The target is a nucleotidase from Candidatus Melainabacteria.

Target sequence: MVNRKFGVDIGGVLIGRENDGTDTSFFGPNYLLTTQVPQAFESIKKLREADFDVYLVSKCGASTEKKTLDWLEHHNFYDLTNVDRNRVRFCRQRAEKAGICDEIGVTHFIDDRLEVLSYLVNVEHLFLINADAKEVRRYQHFLPKVNMVRTWPEVLDLALAALVS

Starting minibinder: MSELEELRADARAFRQFIARLEAALARTEASLRRAIAAGNPSEAESDSTIIRALRNFIDVLTRLLKELEEEIREEERRERRQ

This is the structural model for those sequences.
């Protein structure tokens, strides 16, 4: 059995931020209309086809957890990606995300927060997507530990390449 | 450390990291040439993917460095006026 377990943050990584400031913002009443990060579902499906076990791991409060679960069902995430419903994990604090990753044995993790990735010290392959410039500067000492990417297809390409193994 | 000293330290760290990525890019480009010469299409495809990723990474960091260098110049101007 190949030990390839891919952890995926939800906010800003799966659920898009392009709708922020509009009537379809995830933080407003029309949250079910918030779009995915471009090509996220398709790329996750391809990771599953390449025999990655995929987990969703999100730090949020109870209200956001409920909205997130509703959003995943509404967008048919599980059927479109072939990710099992029992692969979704929620936590309330940043330190818990690292513990969840350690318990699962996560080998790859993608997040939009460089600070969050800095806590995942046992995860071999870290991907930073859509990062904020101020955060990159603040946590730049950790940059050598991550693969900085712009898009989900880049994540997929790197995860399948020999360098990232 | 003063704000200007911190900005300059950040810029040095960015430059050092970019240089390491450029060296990795050069090594991977050499690996690609060897893979092509050896008729190894799997390795050539892998090297090509890594090259694209390194170029993108360098491009993003170079843009951030330029913004930081402008911030340094502005802070230097402010300190001269005092």

Every structure and outcome here comes from prediction, and nothing was measured.

## Mutant 1: Phe17 to Pro

Phe17, on the binder's first helix, rests against the target's Leu143 and Pro144. Changing it to Pro is predicted to destabilize the complex, and the starting design remains the baseline. The mutant has no reliable docking position, but proline probably disrupts the helix as well as removing a hydrophobic ring.

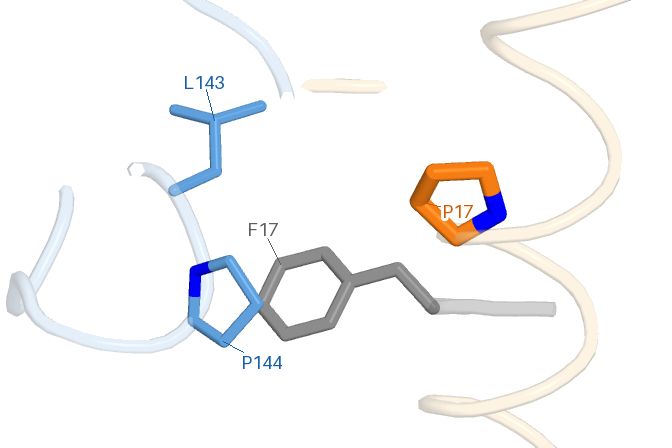
Phe17 to Pro beside Leu143 and Pro144, with the old side chain gray, the new one orange and target residues blue. These views use one predicted model apiece and draw its polar contacts as dashes; the text counts only contacts that most of the models share.

## Mutant 2: Ala53 to His

Ala53, on the second helix, touches the target's Leu158. His here is predicted to stabilize the complex and joins the baseline. It keeps that contact, lies against the target's Asn147, and hydrogen-bonds to Asn147 and Glu154. Reaching these polar groups apparently outweighs a lost hydrogen bond between binder Asn56 and target Arg150.

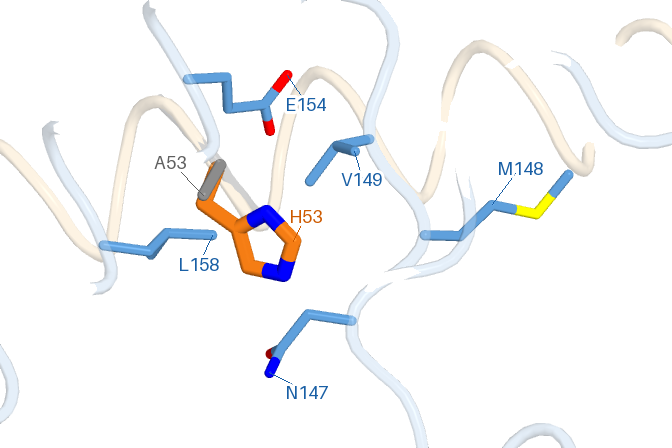
Ala53 to His with target Asn147, Met148, Val149, Glu154 and Leu158.

## Mutant 3: Asp10 to His

In the first helix, Asp10 hydrogen-bonds to the target's Gln140. Substituting His is predicted to destabilize the complex severely, so Asp stays. No dependable pose emerges; one guess is that the bulkier ring fits poorly here.

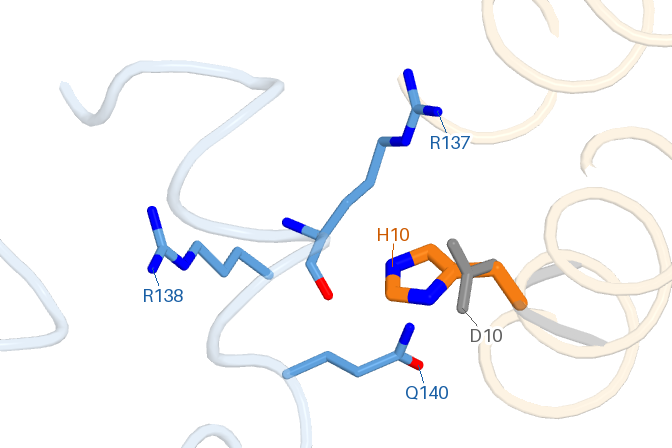
Asp10 to His, overlaid on the earlier pose, with target Arg137, Arg138 and Gln140.

## Mutant 4: Val60 to Thr

Val60 sits on the second helix against the target's Met148 and Arg150. With Thr, the prediction is a much more stable complex, and this becomes the baseline. Thr keeps only the Met148 contact. Elsewhere, binder Thr49 reaches target Leu158, and binder Asn56 loses its hydrogen bond to Glu154. A hydroxyl may suit the neighborhood of Arg150 better than a methyl, though these contacts hardly explain so large a gain.

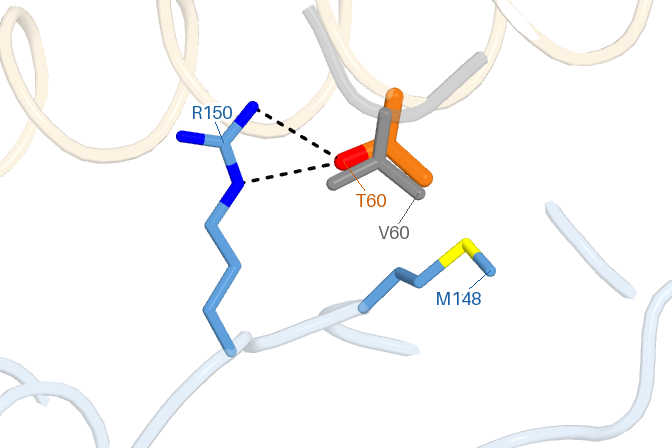
Val60 to Thr with target Met148 and Arg150.

## Mutant 5: His53 to Gly

His53 bridges the target's Asn147 and Glu154 and touches Leu158. Replacing it with Gly is predicted to destabilize the complex greatly, and His is retained. Gly only grazes Glu154, and binder Asn56 regains its bond to that residue without making up the loss. The missing ring and glycine's poor helix propensity probably both contribute.

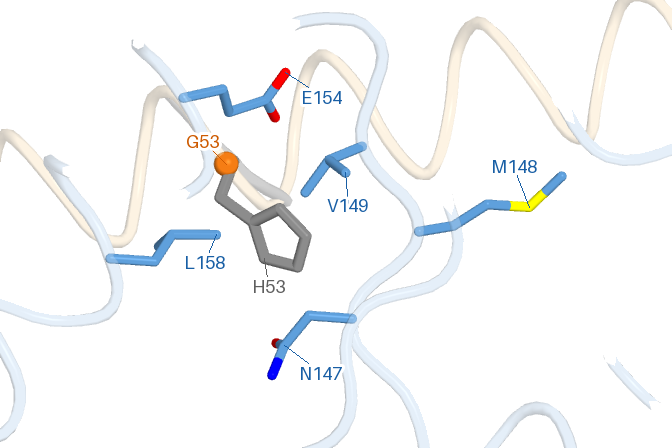
His53 to Gly with target Asn147, Met148, Val149, Glu154 and Leu158.

## Mutant 6: Asp10 to Gly

This edit removes the side chain that hydrogen-bonds to the target's Gln140. Predicted stability is essentially unchanged, and the baseline keeps Asp. Gly bonds to Gln140 through its backbone, while binder Arg52 forms a salt bridge with target Asp157. The carboxylate seems dispensable here, suggesting that histidine's problem was what it added.

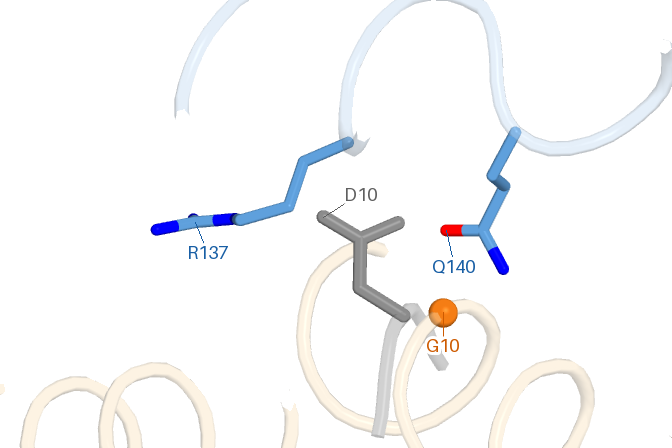
Asp10 to Gly with target Arg137 and Gln140.

## Mutant 7: Ser42 to Arg, Leu61 to Tyr

On the second helix, Ser42 brushes the target's Val164, and Leu61 lightly touches Leu143 and Met148. Changing them to Arg and Tyr is predicted to destabilize the complex sharply, and neither edit is kept. The mutant cannot be placed with confidence. Either larger side chain might crowd the interface, and their effects cannot be separated.

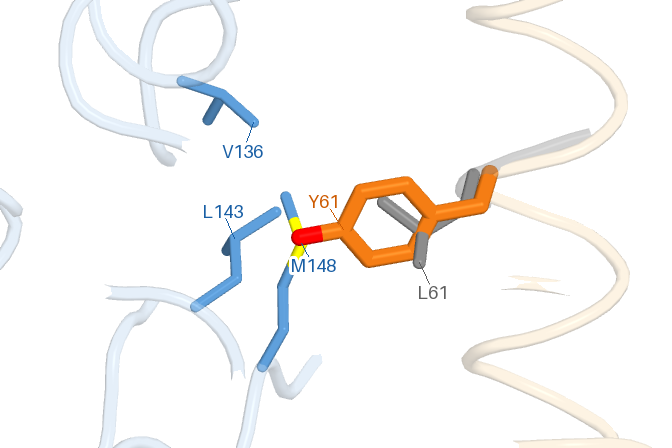
Leu61 to Tyr, overlaid on the earlier pose, with target Val136, Leu143 and Met148.

## Mutant 8: Phe57 to Tyr

Phe57, also on the second helix, leans on the target's Met148. Tyr is predicted to destabilize the complex, so the baseline stands. It holds Met148 and adds hydrogen bonds to the target backbone at Leu143 and Val146. However, binder His53 loses its bond to Asn147, and binder Thr49 leaves Leu158. Accommodating the hydroxyl may shift the helix at its neighbors' expense.

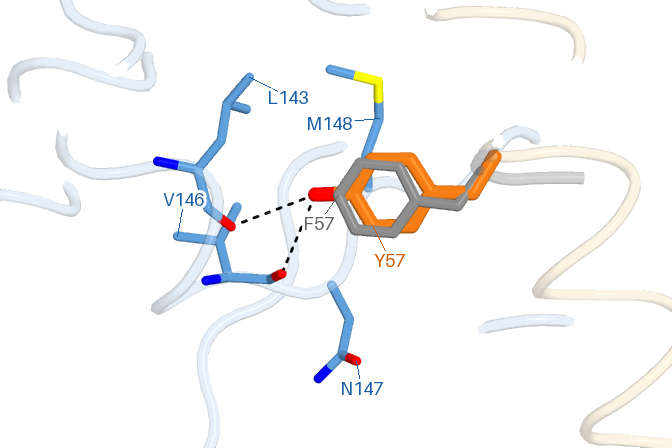
Phe57 to Tyr with target Leu143, Val146, Asn147 and Met148.

## Mutant 9: His53 to Tyr, Phe57 to Val

His53 engages the target's Asn147, Glu154 and Leu158, while Phe57 covers Met148. Tyr and Val in their places are predicted to destabilize the complex heavily, and both are discarded. Tyr53 touches Asn147, Val149 and Leu158 and bonds to the Met148 backbone, but lacks histidine's hydrogen bonds. Val57 still reaches Met148, while binder Thr49 loses Leu158 and Ala161. The lost bonds, the smaller side chain at 57, or both could be responsible.

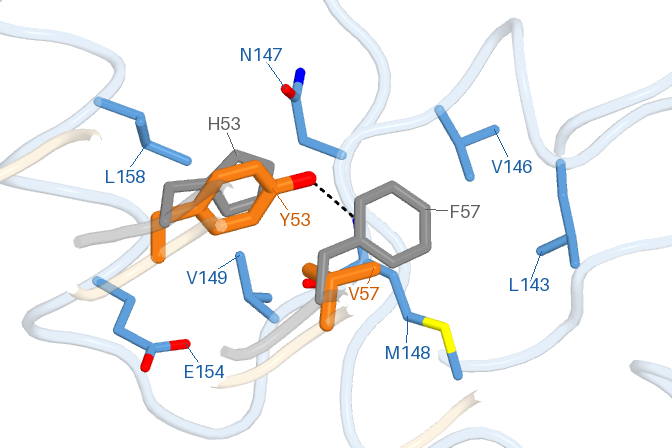
His53 to Tyr and Phe57 to Val with target Leu143, Val146 through Val149, Glu154 and Leu158.

## Mutant 10: Leu64 to Phe

Farther along the second helix, Leu64 contacts the target's Ala133 and Val136. The edit to Phe is predicted to stabilize the complex and is carried forward. The ring keeps both contacts and extends to the loop residues Ala131 and Asp132, plausibly covering surface that leucine left open. Binder Asp10 also gains a salt bridge with target Arg137, and binder Asp59 settles against Arg150.

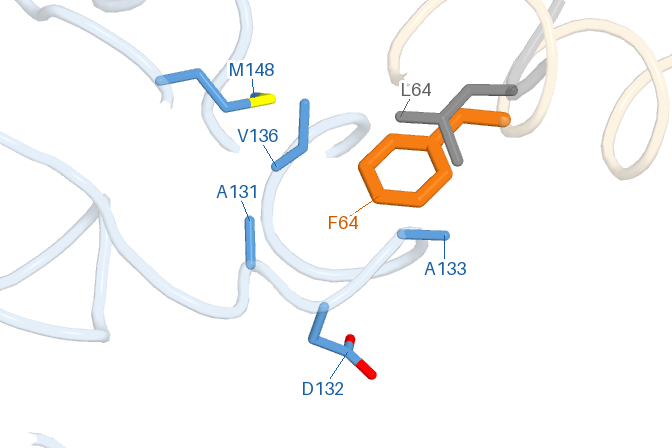
Leu64 to Phe with target Ala131, Asp132, Ala133, Val136 and Met148.

## Mutant 11: Ala13 to Gly, Thr49 to Val

Ala13, on the first helix, skims the target's Gln140; Thr49, on the second, lies against Asp157, Leu158 and Ala161. Together, Gly and Val are predicted to stabilize the complex, and both enter the baseline. Each keeps its predecessor's contacts. Binder Phe57 now reaches Leu143, and Asp10 bonds to Gln140 through its backbone instead of its side chain. Val may suit the nonpolar Leu158 and Ala161, or Gly may allow a closer approach, but neither was tested alone.

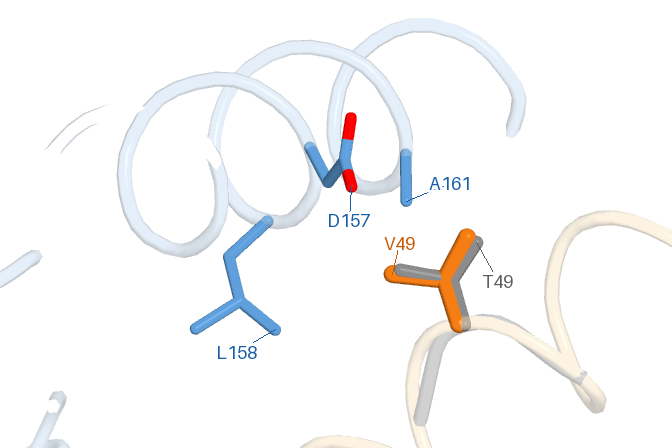
Thr49 to Val with target Asp157, Leu158 and Ala161.

## Mutant 12: Ile50 to Tyr

Ile50, on the second helix, makes no consistent target contact. Tyr leaves predicted stability about level and is not adopted. It just reaches the target's Leu158, probably too lightly to matter.

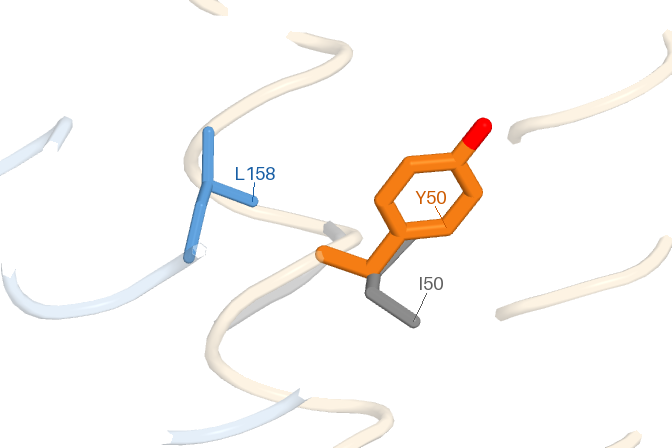
Ile50 to Tyr with target Leu158.

## Mutant 13: Asp59 to Glu

Binder Asp59 lies against the target's Arg150 and forms a salt bridge with it. Lengthening it to Glu is predicted to make little difference, so Asp remains. Both interactions persist, presumably because the flexible arginine accommodates either acid.

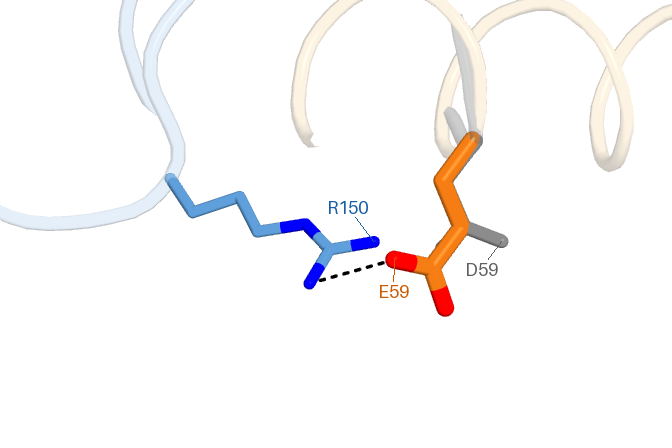
Asp59 to Glu with target Arg150.

## Mutant 14: Phe17 to Tyr, Glu71 to Asp

Phe17 covers the target's Leu143 and Pro144, and Glu71, late in the second helix, pairs with Arg137. With Tyr and Asp, the complex is predicted to be about as stable, and the baseline is unchanged. Tyr preserves the ring contacts, Asp no longer reaches the target, and binder Arg63 comes near the like-charged Arg150. The lost salt bridge may matter little, unless the edits offset each other.

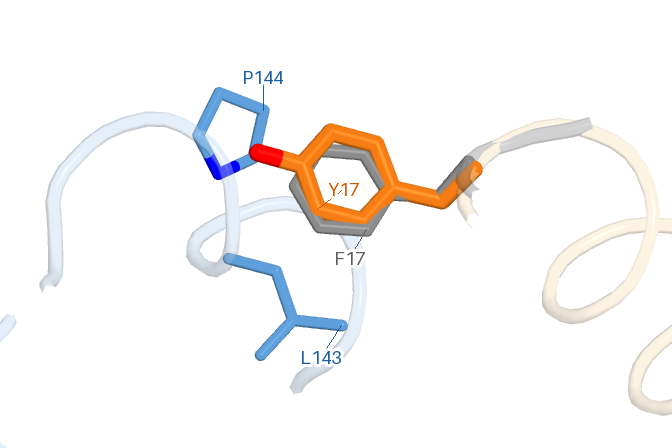
Phe17 to Tyr with target Leu143 and Pro144.

## Mutant 15: Glu43 to Met

Glu43, early in the second helix, has no lasting contact with the target. Met is predicted neither to stabilize nor to destabilize the complex appreciably, and is not kept. It too stays clear of the target, which likely explains the indifference.

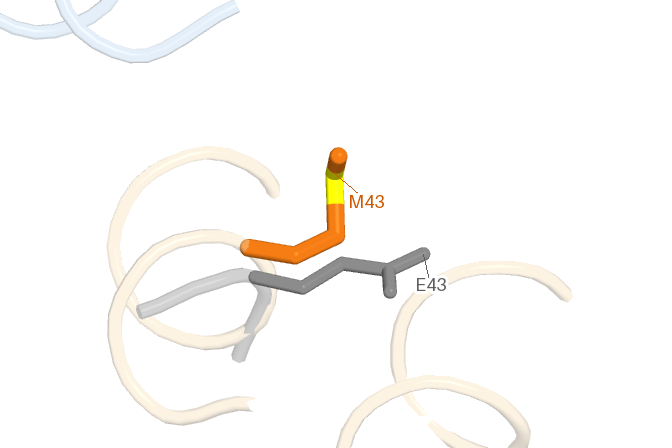
Glu43 to Met, with no target residue near enough to draw.

## The final design and the target's preferences

The best design is mutant 11, carrying Gly13, Val49, His53, Thr60 and Phe64. Its interface is confidently modelled, and its complex is predicted to be far more stable than the starting one.

Final sequence: MSELEELRADARGFRQFIARLEAALARTEASLRRAIAAGNPSEAESDSVIIRHLRNFIDTLTRFLKELEEEIREEERRERRQ

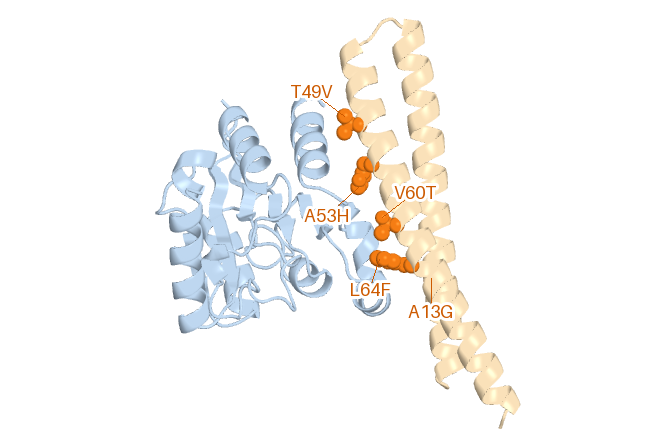
The final complex, target pale blue and binder pale orange, with side chains changed from the start as orange spheres.

The predictions favor a binder whose second helix carries most of the interface. His53 suits the target's Asn147 and Glu154, and the small, polar Thr60 sits on Met148, hydrogen-bonding to Arg150 in the final model. Hydrophobic side chains surround them: Phe57 and Leu61 over Leu143 and Met148, Phe64 over Ala133 and Val136, and Val49, supported only alongside Gly13, over Leu158 and Ala161. Either acid at 59 pairs with Arg150. On the first helix, Phe14 covers Val136, Arg137 and Gln140, and an aromatic ring at 17 covers Leu143 and Pro144.

The predictions disfavor Pro17, His10, Gly53 and Tyr57, along with the pairs Arg42 with Tyr61 and Tyr53 with Val57. They also suggest avoiding new hydrogen bonds that come at the cost of those made by His53.